# Reading a helical binder's interface on a molybdopterin oxidoreductase domain

The residue I'd look at first here is an arginine in a loop of the target, a bacterial molybdopterin oxidoreductase (possibly one domain of it). It faces a row of acidic side chains on the binder, a 94-residue minibinder. Everything below, poses and binding outcomes alike, was computed from predicted structures; nobody has measured any of it.

Target: METKNMTCVVCPRGCALTVTVEDGKILSVTGNTCKRGAAYAEAELLRPERMLTSTVTVEDRRRMLAVRTRSAIPKDKIFDAMRVLYGTRVSAPVQIGDVIVADVCGTGVDVIASESLA

Starting binder: DKDREFIELAIIVLKNLLKYLDDKEDEGEMSEETKYLIKEMFRNVVEEVLEKSDDKKLKRLFIKMFRKFFKFLKKKATVKKMKKLLKSFIKKLQ

Computed backbone of the complex, before any changes:
Amino acid sequence: METKNMTCVVCPRGCALTVTVEDGKILSVTGNTCKRGAAYAEAELLRPERMLTSTVTVEDRRRMLAVRTRSAIPKDKIFDAMRVLYGTRVSAPVQIGDVIVADVCGTGVDVIASESLA
Amino acid sequence: DKDREFIELAIIVLKNLLKYLDDKEDEGEMSEETKYLIKEMFRNVVEEVLEKSDDKKLKRLFIKMFRKFFKFLKKKATVKKMKKLLKSFIKKLQ
């Protein structure tokens, strides 16, 4: 039996959650004030993947372009993906859905534009 | 060493958020699209720190910053005021 402490970041309460786990199974979640906190704990423990939302630099302009991963990527790839995107540059025009970085960090997942820029 | 990387990442994210906001209108309430983007970018950093840092003081600092940031987003926040908040976070991390 293992106790994990985590902070729910779904809302501004920032509930301190205590999660009891055994054999990869959640036995209890305490510290949550609503169902979203318990669901958050379950998702974090059972699915080691996250969506990544970020920005990339627009070449020859003083602005950023919103991007996101097409689907969730492994949590242990998030830091590396963030570093790749902060070094990534694109040129206008860009349309929503355009692939900005293919197969980010070897995940098999593309990073796409989440906004258009003329 | 590892904690310094998290601080450096956070500063980069905050600076990129400021740069993203520079292209937005300073007055009036931030758009829902802008609120979503900046919330998710900051959440990404906070989640990395909470998951991977062993420094309890660093974790508490990021939780405090996230709580303040998130409460501010729920209010009628302007781009100008959000930029001021983000600059204060950078100063605190430096």

That arginine is R50. In the starting model, binder E47 and E48 on helix 2 both formed salt bridges with it. Helix 1 ran over a greasy patch made by target F79, M82 and Y86, then reached M64 and R63. The rest of helix 2 lay along the T53–T55 strand, and helix 3 covered the loop from V9 to G14. Each step below tested a few swaps on the current lead, which changed only when a step was predicted to improve it.

## Greasy patch, R63 and the cysteine loop

The first step combined L9Q, D23L, E48A and F70Y. L9 had touched target F79, M82 and Y86; D23 paired with R63; E48 paired with R50 and rested on I78; F70 covered V10, C11 and P12. The predicted binding call for this set against the target was a loss, so the starting design stayed the current lead. Q9 kept only F79, L23 and A48 could no longer form salt bridges, and Y70 kept only P12. Putting a polar amide on a greasy patch probably hurt, but the four swaps can't be separated.

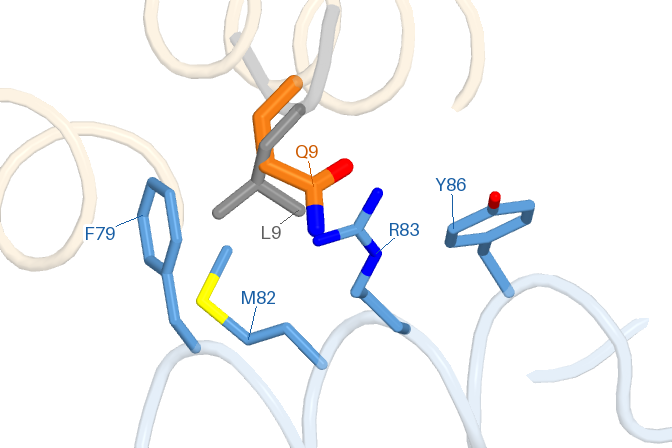
L9Q, with the old side chain gray, the new one orange and target residues F79, M82, R83 and Y86 blue. In every panel, a dashed line is a polar contact in that particular model; only those that persist from model to model count as bonds in the text.

Next came V46L, E51K and R67H. V46 sat at the edge of target V9, E51 made a salt bridge with K75, and the R67 side chain hydrogen-bonded to the backbone of G14. With these introduced, predicted binding was left essentially unchanged, and the lead stood. H67 found new partners, hydrogen-bonding to the backbone of V9 and C11 and resting on V10, C11 and P12. That may have offset the lost K75 salt bridge.

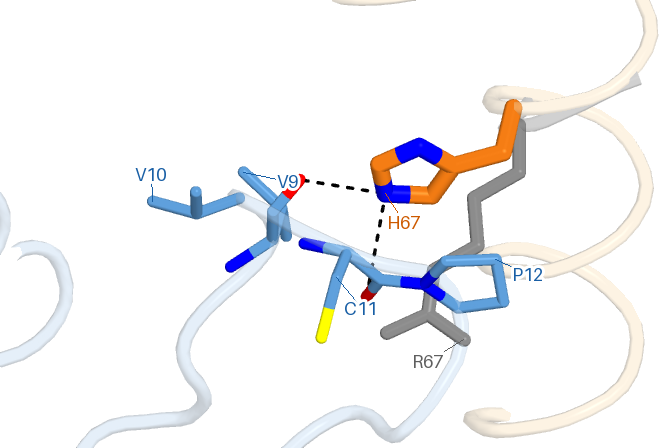
R67H near target V9, V10, C11 and P12, with the old binder laid onto the new pose.

The following step paired N44A with E48D. N44 had contacted target L52 and M82 and hydrogen-bonded to the backbone of T53; E48 held R50 and touched I78. Versus the current lead, the double variant was probably the weaker binder, and it was dropped. A44 kept M82 alone, while D48 shifted to F79 and lost its R50 salt bridge. Alanine can't replace asparagine's side-chain hydrogen bond, which is a plausible part of the cost.

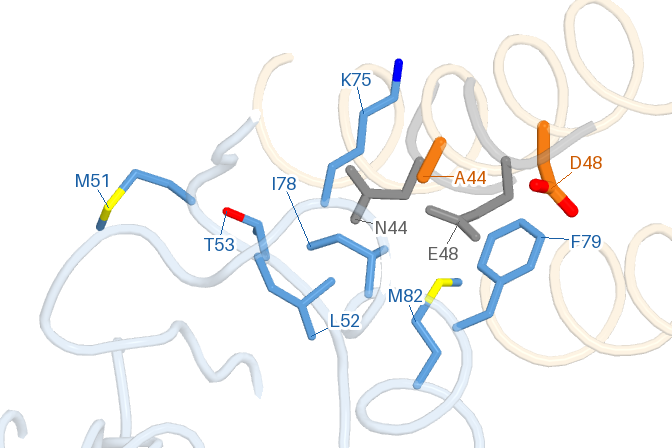
N44A and E48D, with target M51, L52, T53, K75, I78, F79 and M82.

Then N16H, E48L, I63V and R67E went in together. N16 had touched target M64 and Y86, E48 was as before, I63 rested on T7, and R67 reached the G14 backbone. The set was predicted to be neutral for binding, so nothing carried forward. H16 added a hydrogen bond to T55, L48 sat on F79, V63 lost steady contact, and E67 moved to P12. The H16 bond may have balanced losses elsewhere, including the E48 salt bridge.

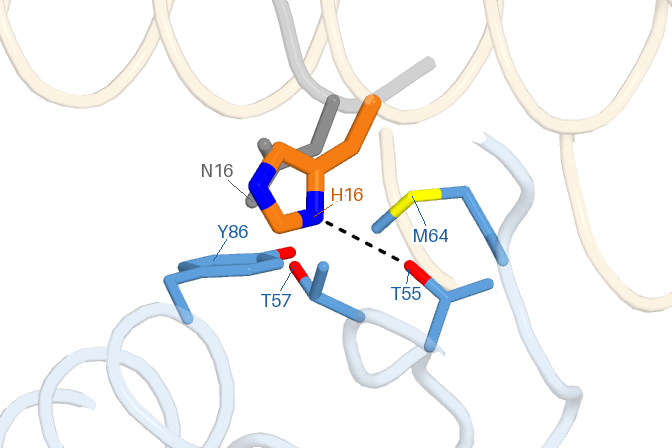
N16H, with target T55, T57, M64 and Y86.

E33K and F70L followed. E33 had no steady target contact, and F70 covered V10, C11 and P12. Modeling suggested that the binder retained its affinity for the target, and the lead was kept. L70 still rested on P12, though R67 lost its hydrogen bond to G14. Leucine is smaller than phenylalanine but just as greasy, which probably explains why little changed.

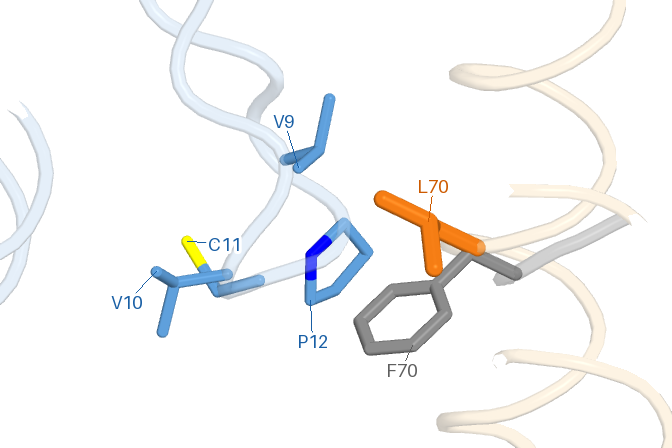
F70L, with target V9, V10, C11 and P12.

## Helix 2 along the T53–T55 strand

L37Y and M41L were tried here. L37 had rested on target T55 and A66, and M41 on S54 and T55. The predicted binding call was a loss, and the lead stayed put. That is awkward to explain from contacts: Y37 touched T53 and A66 and gained hydrogen bonds to the backbone of S54 and V67, while L41 kept both of M41's partners. Y20 did lose its contact with M64, so the larger tyrosine may have disturbed its surroundings.

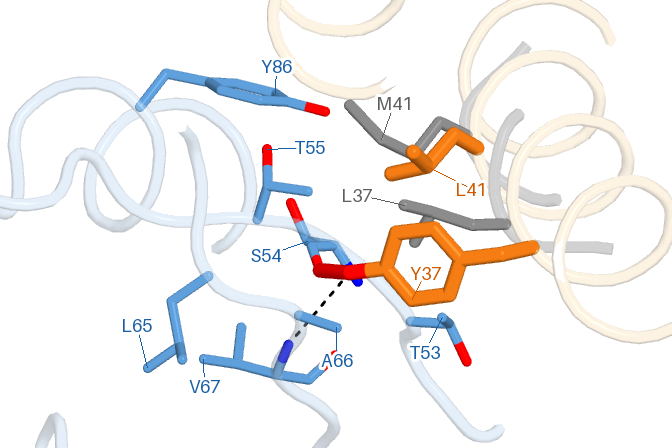
L37Y and M41L, with target T53, S54, T55, L65, A66, V67 and Y86.

Y20V, N44L and F66L came next. Y20 had rested on target M64, N44 on L52 and M82 with its bond to the T53 backbone, and F66 on V9. With all three introduced, predicted binding was weakened badly, and none was kept. V20 and L66 held their old partners, but L44 kept only L52 and lost the T53 hydrogen bond. A greasy side chain can't make that bond, a likely contributor here, though the other swaps share the blame.

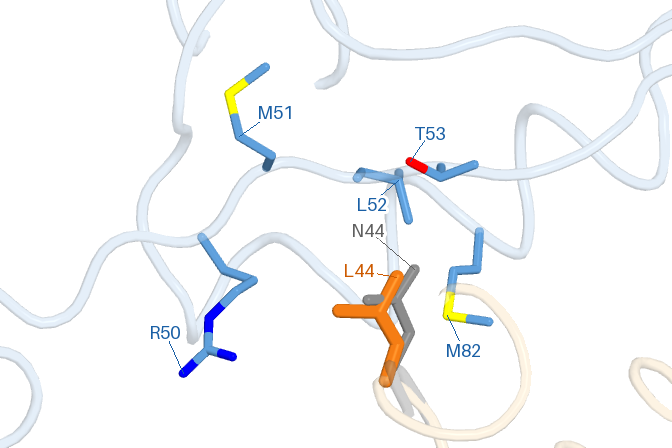
N44L, with target R50, M51, L52, T53 and M82.

Another step joined E5D, M41W and R67W. E5 had only grazed target F79, M41 covered S54 and T55, and R67 reached the G14 backbone. Versus the current lead, this variant was probably the weaker binder, and the lead held. W67 spread over V10, C11 and P12, but W41 lost the strand and merely grazed M82. Tryptophan was probably too bulky for position 41.

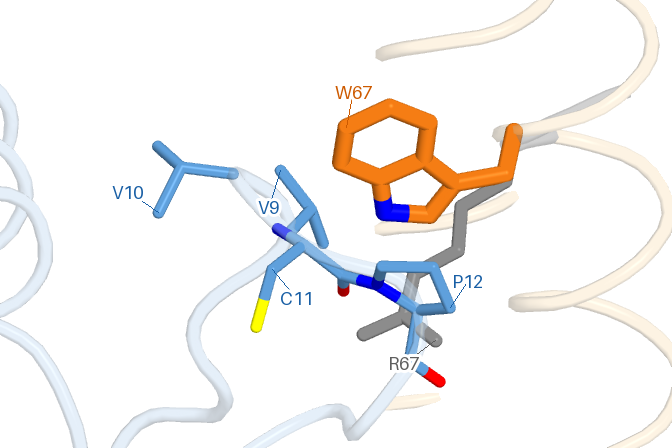
R67W near target V9, V10, C11 and P12, with the old binder laid onto the new pose.

## Helix 1 around Y86 and F79

The next set was V13A, K15E, N16R and E51D. V13 had rested on target Y86, K15 touched nothing steadily, N16 contacted M64 and Y86, and E51 paired with K75. Together they were predicted to be favorable for binding, and all four were carried into the new lead. R16 kept M64 and Y86 and added hydrogen bonds to T55 and to the backbone of T55, L85 and Y86. D51 now paired with R50, and A13 only grazed Y86. The long, hydrogen-bonding arginine is the likeliest contributor, though it wasn't tested alone.

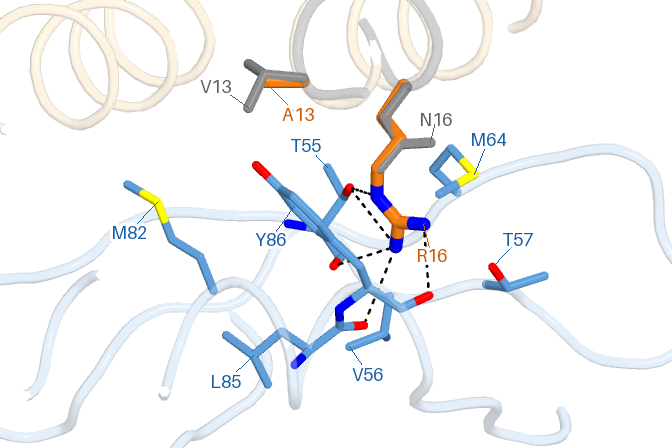
N16R and V13A, with target T55, V56, T57, M64, M82, L85 and Y86.

On that lead, E33K and F70L returned, now with K52Y. E33 grazed target S114, the K52 side chain hydrogen-bonded to the K75 backbone, and F70 covered V10, C11 and P12. Modeling suggested that the binder gained affinity for the target, so all three joined the lead. Y52 hydrogen-bonded to the backbone of both K75 and D76, K33 grazed S114 and E115, and L70 kept C11 and P12. E33K and F70L had been neutral earlier, which points toward Y52, but the background had changed too.

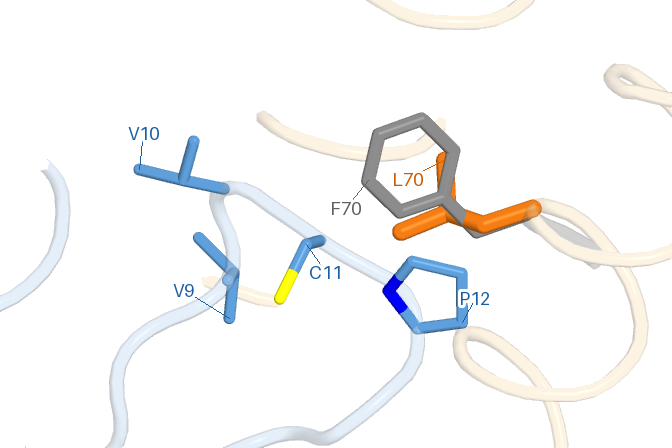
F70L, with target V9, V10, C11 and P12.

F6L and L9M were next. F6 had rested on target F79, and L9 on F79, M82 and Y86. The predicted binding call was a gain, and both swaps were carried forward. L6 kept F79, M9 kept F79 and M82 but let go of Y86, and Y20 picked up T55. The contacts don't clearly explain the gain; both new side chains are flexible and greasy, which at least suits this patch.

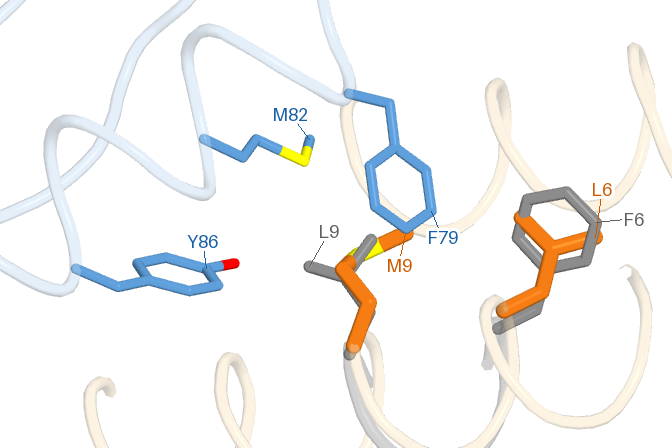
L9M and F6L, with target F79, M82 and Y86.

## S114–E115, the R16 network and helix 3

This step tried L37N, V45M, L70A and K71A. L37 had rested on target A66, V45 grazed M82, L70 covered C11 and P12, and K71 touched nothing steadily. When these were introduced, predicted binding was left essentially unchanged, and the lead was retained. N37 made only marginal contacts, and A70 kept P12. K33 gained a hydrogen bond to the S114 backbone, which may have helped to even things out.

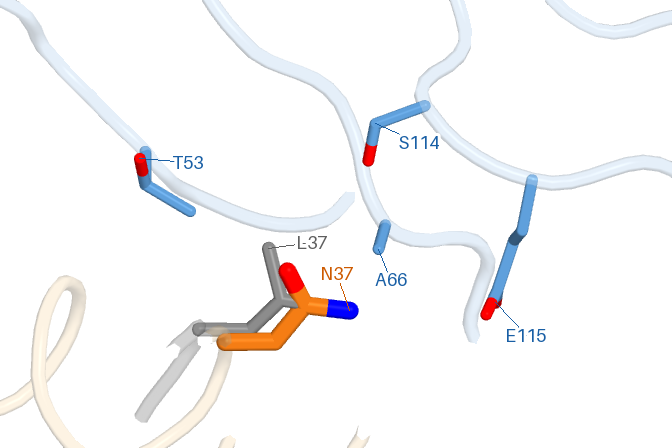
L37N, with target T53, A66, S114 and E115.

E5D, R16E, L37Y and E40Q formed the next combination. E5 grazed target F79 and R83, R16 held its hydrogen bonds around T55, L85 and Y86, L37 rested on A66, and E40 on T53. Versus the current lead, this variant was probably the weaker binder, so it was set aside. E16 kept T55 and Y86 but lost M64 and every backbone hydrogen bond. Y37 gained a bond to the S114 backbone, and Q40 still touched T53. The shrunken network at position 16 is the most plausible cause.

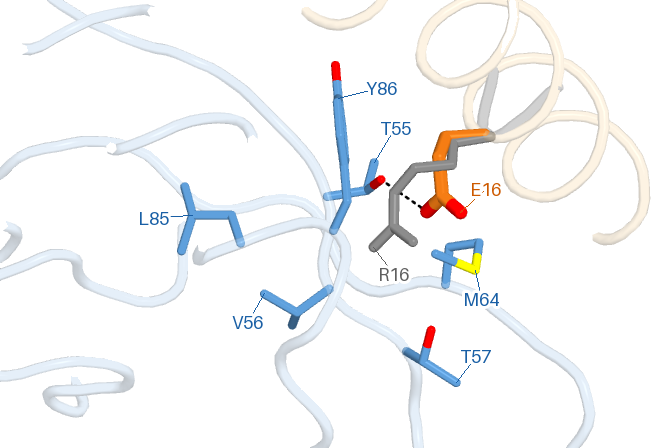
R16E, with target T55, V56, T57, M64, L85 and Y86.

E5D then came back with D23E, L70A and K71L. D23 had paired with target R63, L70 covered C11 and P12, and K71 was free of steady contact. The set was predicted to be neutral for binding, and the lead didn't change. E23 kept the R63 salt bridge, as expected for the same charge, while A70 and L71 both rested on P12.

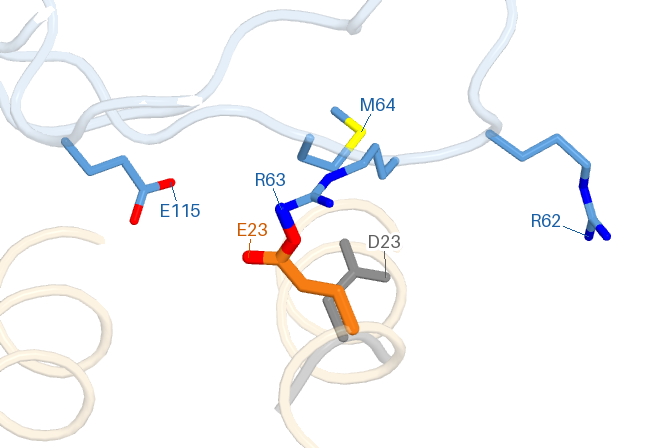
D23E, with target R62, R63, M64 and E115.

Y52H, F66W and R67Y were tested together. Y52 now only grazed target K75 and D76, F66 rested on V9, and R67 bonded to the G14 backbone. Modeling suggested that the binder retained its affinity for the target, and the lead remained. H52 lost steady contact and W66 only grazed V9, but Y67 hydrogen-bonded to the backbone of V9, V10 and C11 and covered that loop through P12. Those new contacts probably made up for the losses.

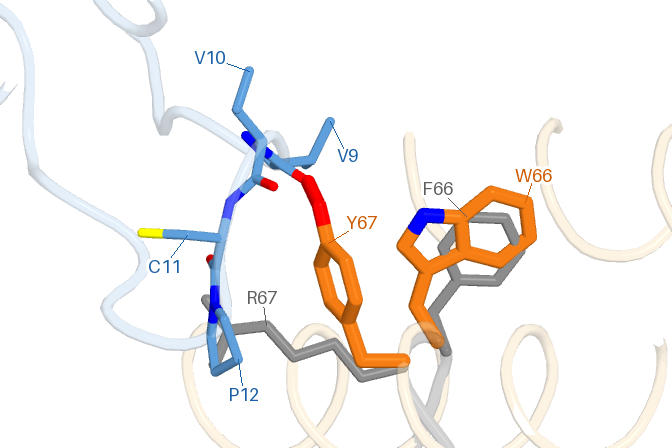
R67Y and F66W near target V9, V10, C11 and P12, with the old binder laid onto the new pose.

## The R50 loop and the K75–D76 edge

I12L, K19P, E47R and R67D went in next. I12 had rested on target Y86, K19 on M64, E47 paired with R50, and R67 reached the G14 backbone. The predicted binding call was a large loss, and the lead stood. L12 and P19 kept their partners, and D67 moved to P12, but R47 now faced R50 with the same charge. That repulsion probably hurt, and proline in a helix is a second suspect.

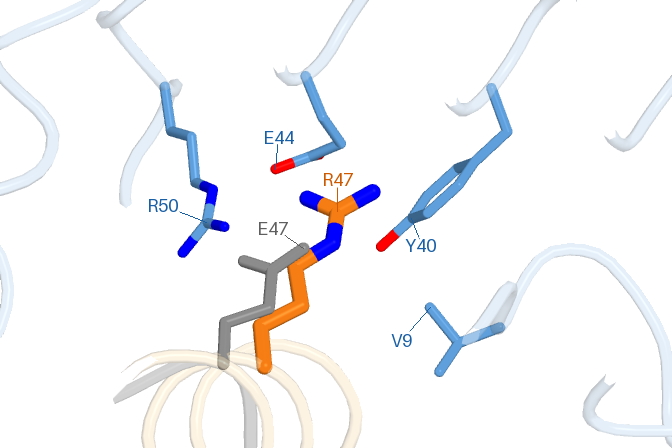
E47R, with target V9, Y40, E44 and R50.

E40D and Y52F followed. E40 had rested on target T53, and Y52 grazed K75 and D76. With both introduced, predicted binding was weakened, and neither was kept. D40 still touched T53, and F52 contacted K75 and D76 more firmly than tyrosine had. The contacts don't account for this drop.

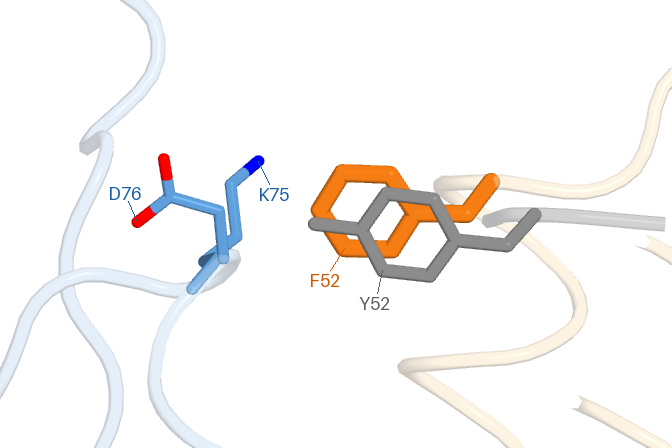
Y52F, with target K75 and D76.

A13I, E48D, D51F and R67E made up another step. A13 had grazed target Y86, E48 paired with R50 and touched I78 and M82, D51 also paired with R50, and R67 bonded to the G14 backbone. Versus the current lead, this variant was probably far weaker, and it was rejected. I13 moved onto M82, D48 kept only its salt bridge, F51 lost steady contact, and E67 sat on P12. Replacing an acid facing R50 with a neutral ring likely contributed.

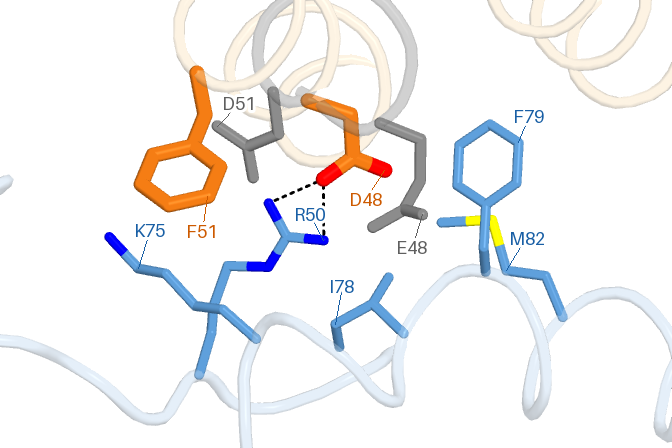
E48D and D51F, with target R50, K75, I78, F79 and M82.

So the overall best was the lead set by F6L and L9M, which also carried V13A, K15E, N16R, E33K, E51D, K52Y and F70L. It was predicted to bind far better than the starting design.

Final binder: DKDRELIEMAIIALERLLKYLDDKEDEGEMSEKTKYLIKEMFRNVVEEVLDYSDDKKLKRLFIKMFRKFLKFLKKKATVKKMKKLLKSFIKKLQ

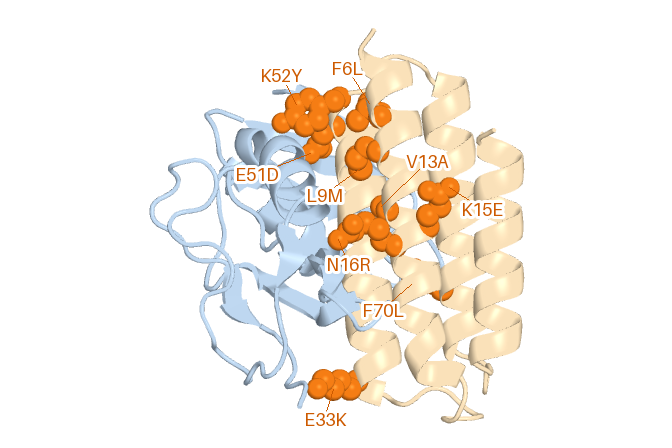
The whole final complex, target pale blue and binder pale orange, with side chains that differ from the start as orange spheres.

## What this target wants from a binder

The predictions favor greasy, flexible side chains at binder positions 6, 9 and 12, facing target F79, M82 and Y86. Glutamine at 9 appeared only in a weaker set. Position 13 seems to suit something small: alanine arrived with a gain, and isoleucine with a large loss, both in mixed sets.

Position 16 favors arginine, which can hydrogen-bond around T55, L85 and Y86; glutamate there went with a loss. Position 23 favors an acid for R63, and aspartate and glutamate looked interchangeable.

On helix 2, keep N44 for the T53 backbone, since both greasy replacements came with losses. Leucine at 41 is best left alone as a swap, and tryptophan too: methionine outlasted both. Tyrosine at 37 twice accompanied a loss, while asparagine was tolerated. E40 is safest unchanged, though its contacts don't say why.

Around R50, the predictions favor acids at 47 and 51 and warn against a positive charge at 47. E48 is less clear-cut: its alanine and aspartate sets lost, yet a leucine set held even.

Helix 3 is more forgiving. Position 70 accepted leucine or even alanine against C11 and P12. At 67, histidine and tyrosine held even by finding new backbone partners, but no replacement for arginine came with a gain, and the aspartate set lost heavily. Since most swaps traveled in groups, treat these as leads to test one at a time.